Minibinder design against a bacterial thioredoxin-dependent peroxiredoxin

Target sequence: MIQLGEKLPPLALKDQRDQEVKLADFIGKKLAIYFYPKDDTPGCTAQACSIQNGEKTLLKSGIAVIGVSADSTNSHKKFAQKYQLAFPLLSDPEKSVIQAFGVWGSKKFMGKTYDGIHRKSFLFDELGTLIHIIEKPDTKNHAEEIVKIFDNFQ

Starting minibinder: QPYRVVVRPRARARRGGTFRSRARVRVPRSRRPADDAPVHVYVRTDRRRLRRFRWRYREIRRDPRRVARRIVRAVARR

Co-folded model of the target and the binder:
Amino acid sequence: MIQLGEKLPPLALKDQRDQEVKLADFIGKKLAIYFYPKDDTPGCTAQACSIQNGEKTLLKSGIAVIGVSADSTNSHKKFAQKYQLAFPLLSDPEKSVIQAFGVWGSKKFMGKTYDGIHRKSFLFDELGTLIHIIEKPDTKNHAEEIVKIFDNFQ
Amino acid sequence: QPYRVVVRPRARARRGGTFRSRARVRVPRSRRPADDAPVHVYVRTDRRRLRRFRWRYREIRRDPRRVARRIVRAVARR
């Protein structure tokens, strides 16, 4: 799995518009990649809306944000339309990127154990270097959290 | 293309001003940049974050212990 100080991996996924998004194309910008369990669920919606509502502040700070889940591109399209999300939502149904980032693992809910995506965010500087991992994102204030971390990184 | 180095200093940064070479930046001879080229030095401060410093290569080459002291002092202030 990816480690602090490593480069953006040479991976690509399709977004909600069926466009290929190569992670390496973000070199030159600060980048936050966040992984979330499932489209159109309360925590994941709050997180996505936080990013969308912070769009102007993120842009002003030179920060791009992308979301990744195992949902299909069609699911992402519906999710983005419902909540007017403009940033890329990447579809990883094969879990290749999810596993490369080490966010797939055992989860517990109401006494049941199952495998799923652990909600984490990975922050890359403009040179494509992983400089910070948010292990427990503040979903309702996630854009502000990301901006604060990059501001303090300087 | 930017030259990048990752450094893991030891947890001895607060030993009464002692500056240990464990934070020393190493540049392999096979990948030596030009003297005026920027070198981006990433320092792992804990399990989830790095700090970034930038020096010209000649600063690292001419006085590597001074560079190491700057890294150790910055990590110790946390």
């Amino acid at each position: 799995m990816i480690q602090l100080g490593e480069k953006l991996p040479p991976l690509a996924l399709k977004d909600q518009r069926d466009q290929e998004v190569k992670l390496a194309d973000f070199i030159g910008k600060k980048l936050a990649i966040y992984f979330y369990p499932k489209d159109d669920t309360p925590g994941c919606t709050a997180q996505a809306c936080s990013i969308q509502n912070g769009e102007k502040t993120l842009l002003k700070s030179g920060i791009a944000v992308i979301g990744v889940s195992a949902d299909s591109t069609n699911s992402h399209k519906k999710f983005a339309q419902k909540y007017q999300l403009a940033f890329p939502l990447l579809s990883d149904p094969e879990k290749s990127v999810i596993q490369a980032f080490g966010v797939w693992g055992s989860k517990k809910f109401m006494g049941k154990t199952y495998d799923g995506i652990h909600r984490k965010s990975f922050l890359f500087d403009e040179l494509g270097t992983l400089i910070h991992i948010i292990e427990k994102p503040d979903t309702k204030n996630h854009a502000e959290e990301i901006v604060k971390i990059f501001d303090n990184f300087q | 293309q930017p030259y990048r180095v990752v450094v893991r200093p030891r947890a001895r940064a607060r030993r009464g001003g002692t500056f240990r070479s464990r934070a020393r930046v190493r540049v392999p001879r096979s990948r030596r940049p030009a003297d005026d080229a920027p070198v981006h030095v990433y320092v792992r401060t804990d399990r989830r974050r790095l700090r970034r410093f930038r020096w010209r290569y000649r600063e690292i080459r001419r006085d590597p212990r001074r560079v190491a002291r700057r890294i150790v002092r910055a990590v110790a202030r946390r």

All structures and changes in binding described here were predicted by computer, and none was measured in the lab.

Step 1. The predicted effect of Y42N, L50Q and R51V on binding, judged against the starting design, was a large reduction. Y42, on the binder's second strand, had hydrogen-bonded to target D125 and T129 while packing against them and I131. L50, on the third strand, had paired its backbone with target I131 and rested against that residue and L4, whereas binder R51 only grazed target F153. The variant could not be placed reliably on the target. Putting polar amides in place of an aromatic ring and a leucine plausibly uncovered a hydrophobic patch, though the replacements could not be judged separately. The starting sequence remained the working design.

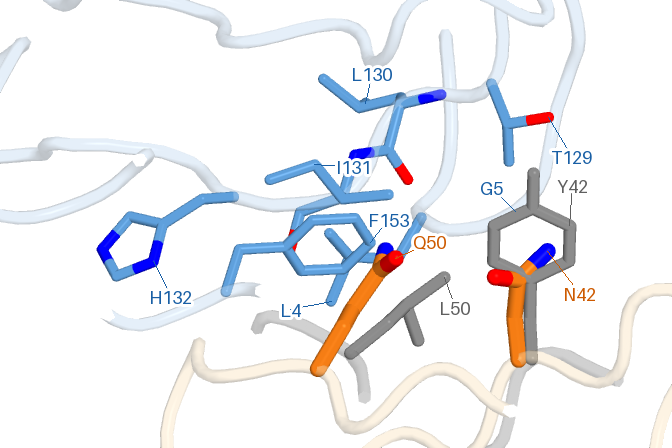
Y42N and L50Q laid onto the earlier pose, with old side chains gray, new ones orange and target residues, including L4, T129 and I131, blue. Only one of the repeated predictions is pictured each time, with dashes for its possible hydrogen bonds; a bond that most other predictions lack is treated as absent in the text.

Step 2. Variant Q1G had a predicted affinity similar to that of the working design. Neither glutamine nor glycine at the binder's first position made lasting contact with the target, which fitted the neutral result. The replacement was not kept.

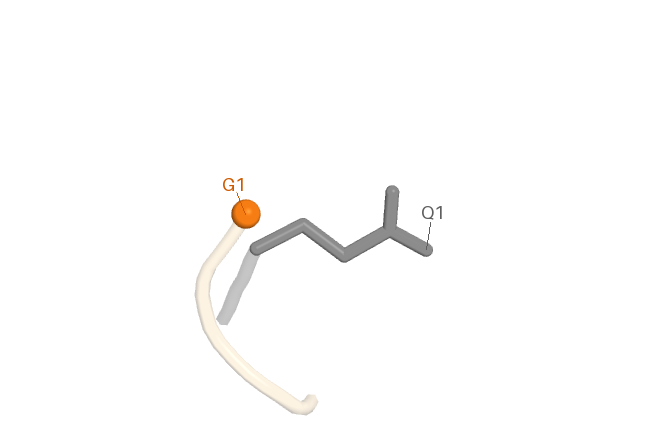
Q1G, with no target residue near enough to be drawn.

Step 3. Y42A gave a far worse predicted binder. Alanine removed both the ring that lay against target D125, T129 and I131 and the hydroxyl available for hydrogen bonding, and no dependable binding pose emerged. Because it came alone, this discarded replacement showed that the modelled interface relied on the tyrosine side chain.

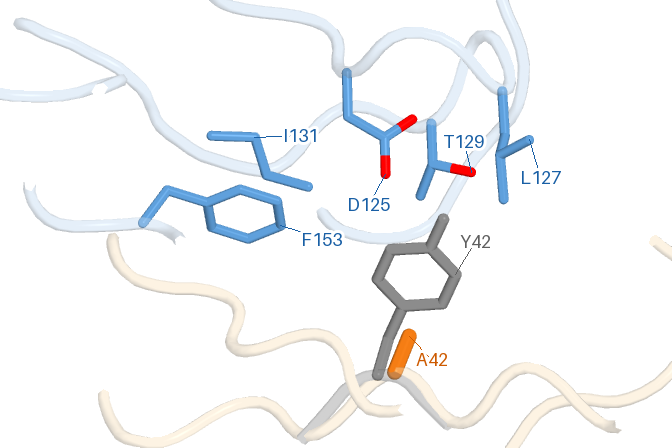
Y42A laid onto the earlier pose, beside target D125, T129 and I131.

Step 4. With R48L, R49K and R52I, predicted affinity was greatly diminished relative to the working design. Binder R48, in the loop before the third strand, had made a backbone hydrogen bond with target I133, and R49 had leaned on target H132. Further along the strand, R52 had formed salt bridges with target D125 and E126 and packed against F153. The variant's position on the target was uncertain. Isoleucine could not pair with the acidic residues, a likely cost, but the other replacements may have contributed. All were dropped.

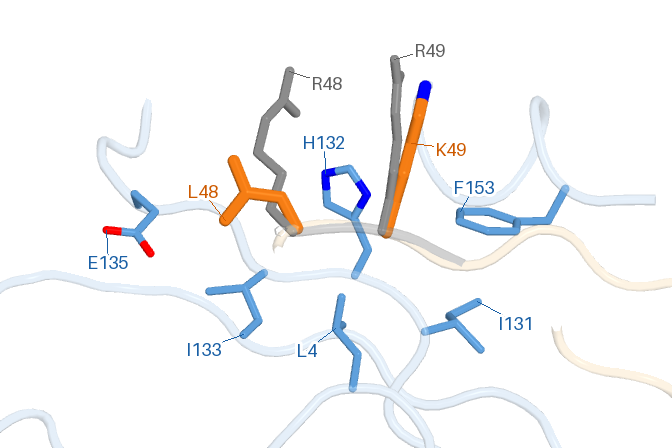
R48L and R49K near target H132, I133 and E135.

Step 5. The modelled effect of Y42H on binding was a large reduction, and it was set aside. The hydrogen bonds and packing that tyrosine had made around target D125 and T129 gave way to a complex with no reliable arrangement. Histidine is aromatic and can hydrogen-bond, but it is shorter and more polar. Together with the alanine result, this suggested that the site needed tyrosine's reach and ring surface.

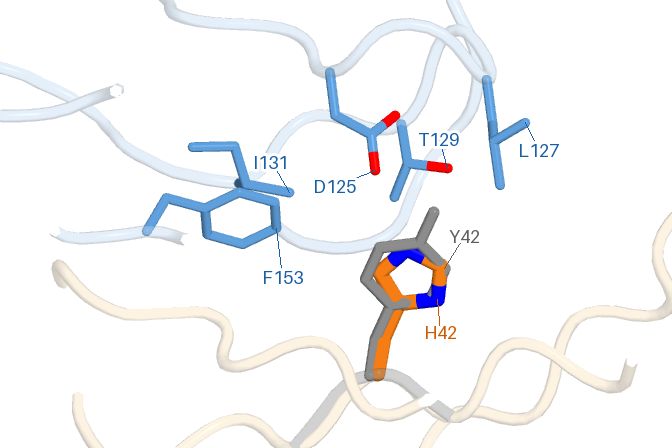
Y42H laid onto the earlier pose, beside target D125, T129 and I131.

Step 6. The variant carrying A37E, R48N and R49A had a higher predicted affinity than the working design. Binder N48 kept the backbone hydrogen bond to target I133, and added packing against I133 and E135 and a hydrogen bond to E135. A49 still touched target H132, so that contact did not require a long side chain. Loop position 37 stayed clear of the target before and after. A compact amide fitting beside the target's strand was a plausible source of the gain, although no replacement was tested alone. This variant became the working design.

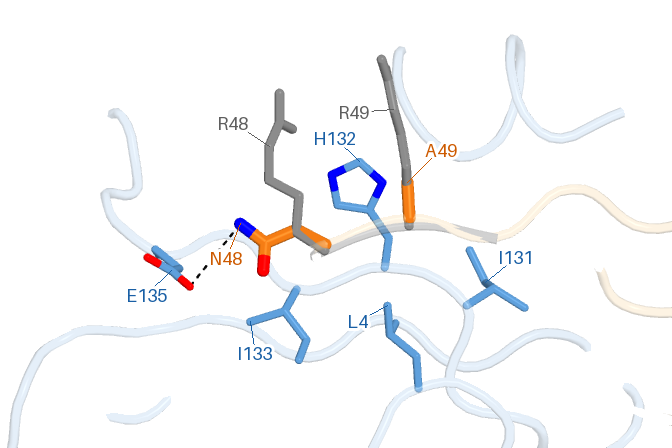
R48N and R49A beside target H132, I133 and E135.

Step 7. P2M, L50F and R52P together made a much worse predicted binder. Methionine lost the contact that binder P2 had made with target L127. F50 preserved the leucine's contacts and also reached target G5. P52 still touched target F153, as binder R51 now did, but the salt bridges to target D125 and E126 were gone. Binder R4 also lost its hydrogen bond to the backbone of target G5. The missing charge pairs, and a proline in a strand, probably outweighed any added packing. None of these was carried forward.

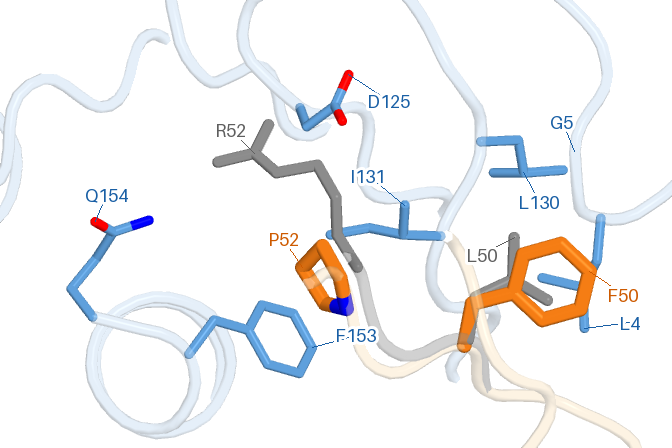
L50F and R52P with target L4, G5, D125, I131 and F153.

Step 8. With R44Q, predicted affinity improved over the working design. Arginine at this second-strand position had only brushed target L4, whereas glutamine packed against it. Binder R8 gained a hydrogen bond to the backbone of target L4. Binder R4 traded its backbone partner, target G5, for L127, and packed against that leucine too. A shorter, uncharged side chain seemed to let the binder settle more closely beside the target's hydrophobic residue. R44Q joined the working design.

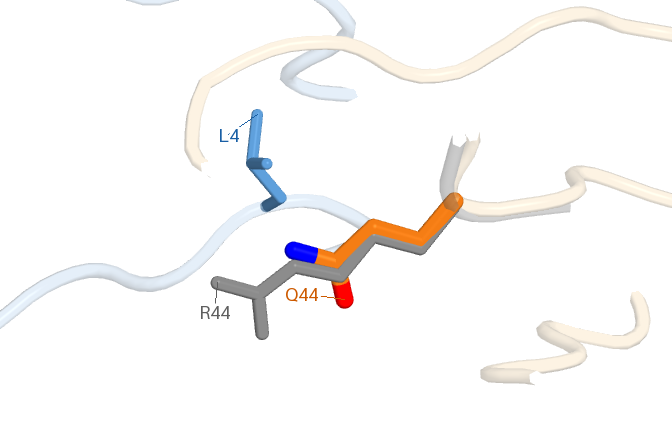
R44Q next to target L4.

Step 9. The computed effect of P28A, A34P and R70E on binding was a reduction. Binder positions 28 and 34 lay in loops and position 70 in the third helix, and none engaged the target with either residue. The contacts did not explain the loss, and the replacements were dropped.

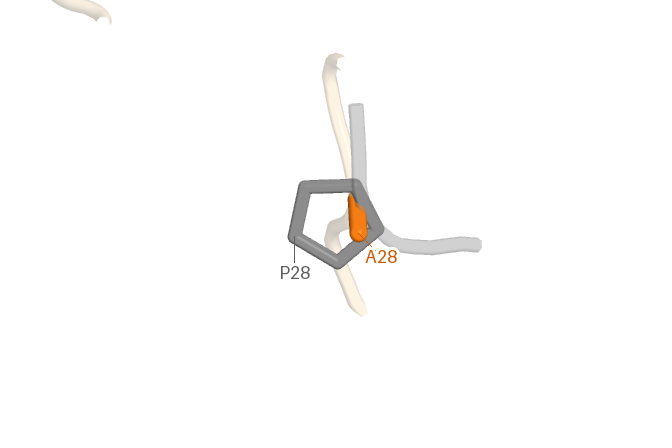
P28A, with no target residue within drawing distance.

Step 10. Variant R4K, R8Y, L50E had a far lower predicted affinity than the working design. On the binder's first strand, R4 had hydrogen-bonded to target T129 and the L127 backbone and packed against K7 and L127, despite sharing a positive charge with K7. Binder R8 had held the backbone of target L4. No trustworthy pose remained. Lysine offers fewer hydrogen-bonding groups than arginine, and E50 would have brought a charge against hydrophobic target L4 and I131. Either could have mattered, as could Y8, and the working design stood.

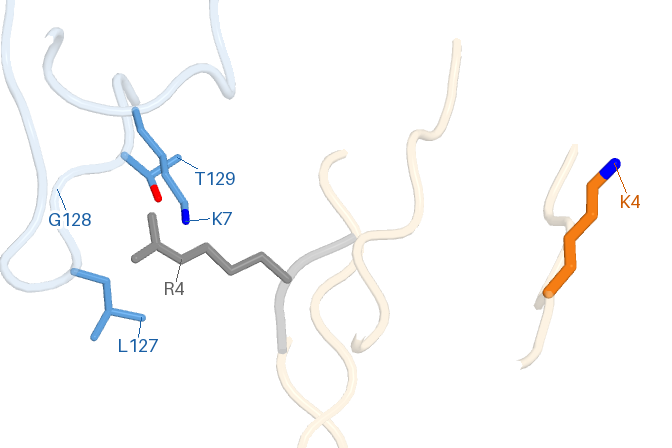
R4K laid onto the earlier pose, near target K7, L127 and T129.

Step 11. P28A alone gave a worse predicted binder. Neither residue at this loop position touched the target, yet binder R4 let go of target L127 and returned to the backbone of G5. Proline restricts backbone motion, so it may have helped shape the binder from a distance. The replacement could also have accounted for the loss in step 9, and P28 was retained.

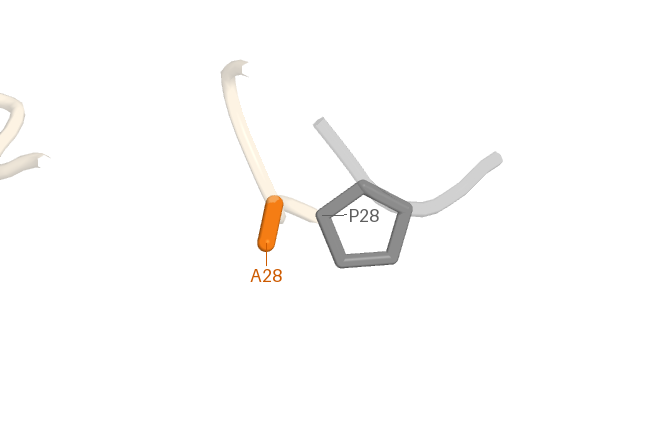
P28A, too far from the target for any of its residues to be drawn.

Step 12. With R8K, S30I and V75L, modelled affinity was diminished. Lysine did not keep the hydrogen bond from binder R8 to the backbone of target L4, and binder R4 stopped packing against target L127. Position 30, in a loop, and position 75, in the third helix, remained away from the interface. Arginine's longer reach may have suited position 8, though indirect effects of the other replacements could not be excluded. The variant was not adopted.

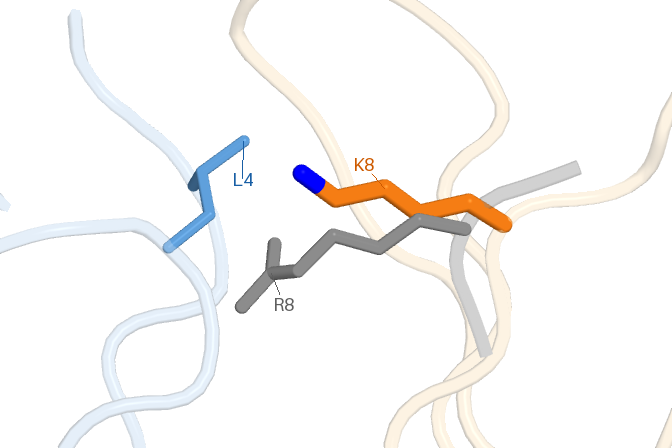
R8K near target L4.

Step 13. The predicted effect of N48Q on binding was a reduction. Glutamine kept the backbone hydrogen bond to target I133 and the packing against E135, but no longer packed against I133. Neighboring binder R47 lost a salt bridge that it made with target E135 in the working design. Since the amide was the same, the extra methylene apparently spoiled the fit of this loop. N48 stayed.

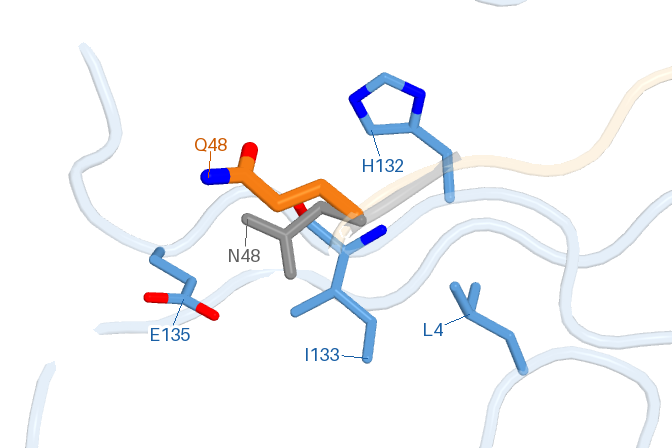
N48Q beside target I133 and E135.

Step 14. Variant P2E, N48Y, R52A had a much lower predicted affinity than the working design. Binder E2 only skimmed target L127. Y48 reproduced the asparagine's contacts, but the salt bridge from binder R47 to target E135 disappeared again. A52 gave up the salt bridges to target D125 and E126 and scarcely reached F153 and Q154. Binder R4 also lost its hydrogen bond to target L127, and binder V6 came away from target G5. Losing the arginine at 52 was a likely contributor, as in steps 4 and 7, though never an isolated one. The replacements were discarded.

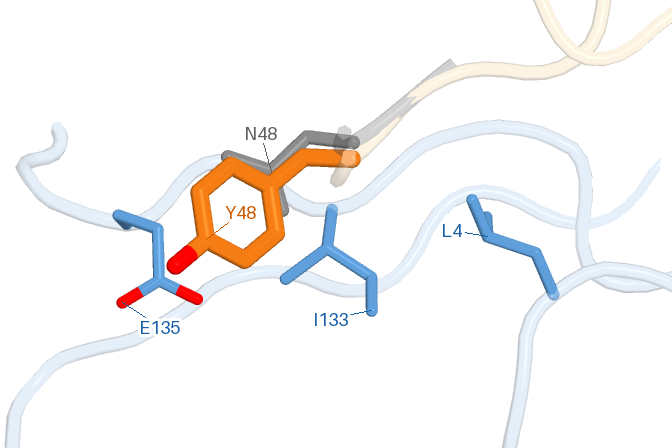
N48Y with target L4, I133 and E135.

Step 15. Q44V, D46P and R51Y made a worse predicted binder. V44 still packed against target L4, while P46 and Y51 lost their predecessors' faint contacts with target L4 and F153, respectively. Binder Y42 left target I131 and picked up L127, binder N48 reached target L4, and binder R4 reverted from target L127 to G5. Proline in the second strand may have caused this shift, but its part could not be separated from the others. The working design was unchanged.

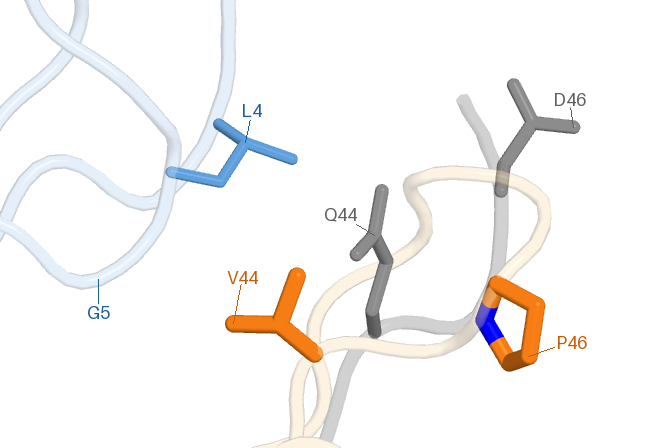
Q44V and D46P near target L4 and G5.

Step 16. With S21E, predicted affinity stayed about level with the working design. This position in the binder's first helix had no persistent contact with the target as serine or glutamate, so the added charge had no evident partner there. It was not kept.

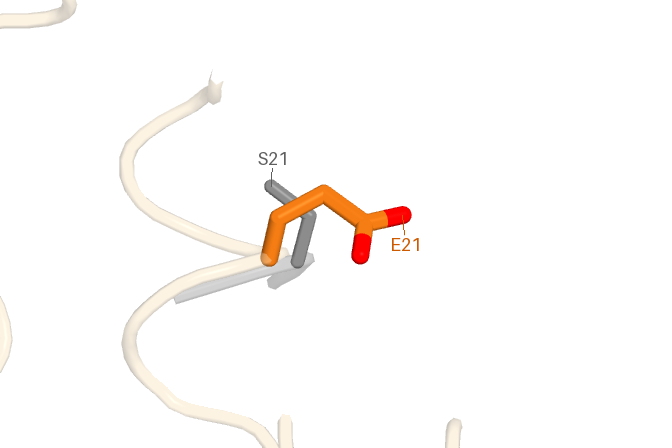
S21E, with no target residue close enough to appear.

Step 17. The expected effect of V6R, Y42R and L50V on binding was a large reduction. Binder V6 had packed against target G5, Y42 against target D125, T129 and I131, and L50 against target L4 and I131. The variant found no convincing pose. Arginine might in principle have paired with D125, but it lacked tyrosine's ring, and valine offered less hydrophobic reach than leucine. The earlier results at position 42 suggested that losing tyrosine could have been enough. The variant was dropped.

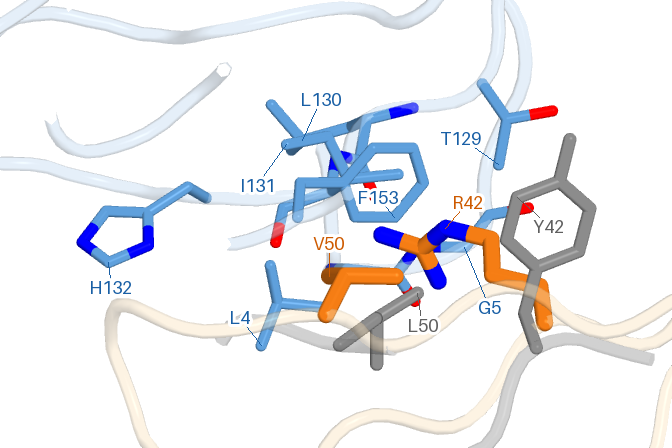
Y42R and L50V laid onto the earlier pose, near target L4, T129 and I131.

The best design overall was the one from step 8, carrying A37E, R44Q, R48N and R49A. It was predicted to bind far better than the start, with a confidently modelled interface.

Final minibinder: QPYRVVVRPRARARRGGTFRSRARVRVPRSRRPADDEPVHVYVQTDRNALRRFRWRYREIRRDPRRVARRIVRAVARR

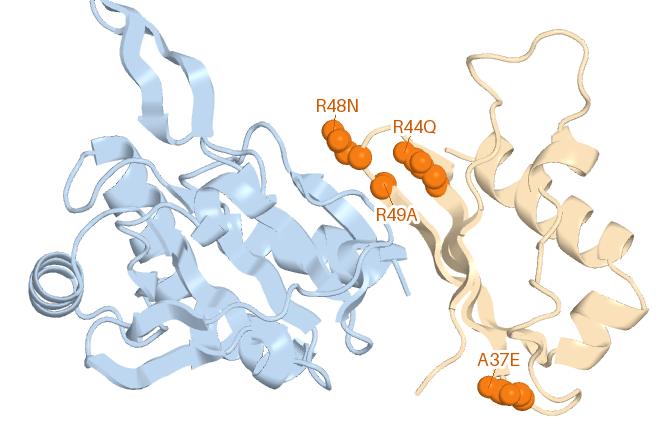
The final complex, with the target pale blue, the binder pale orange and side chains that differ from the start as orange spheres.

The predictions favored a binder that paired its backbone with target I131 and I133, through positions 50 and 48, and covered the neighboring hydrophobic surface. Tyrosine at binder position 42 was the clearest requirement, combining ring packing with hydrogen bonds to target D125 and T129. Leucine at 50 covered target L4 and I131, and arginine at 52 met target D125 and E126. Every variant altering either fared far worse, though always with other replacements present.

Around that core, the predictions favored uncharged glutamine over arginine at binder position 44, beside target L4. They favored compact asparagine at 48, with binder R47 pairing with target E135, and alanine sufficed at 49. Binder R4 and R8 supplied hydrogen bonds to the target backbone, while binder P2 and H40 packed against target L127. The changes to avoid were replacing Y42, lengthening N48 and removing the distant P28. On less direct evidence, the predictions also disfavored polar residues at 50, uncharged ones at 52 and prolines in the binding strands.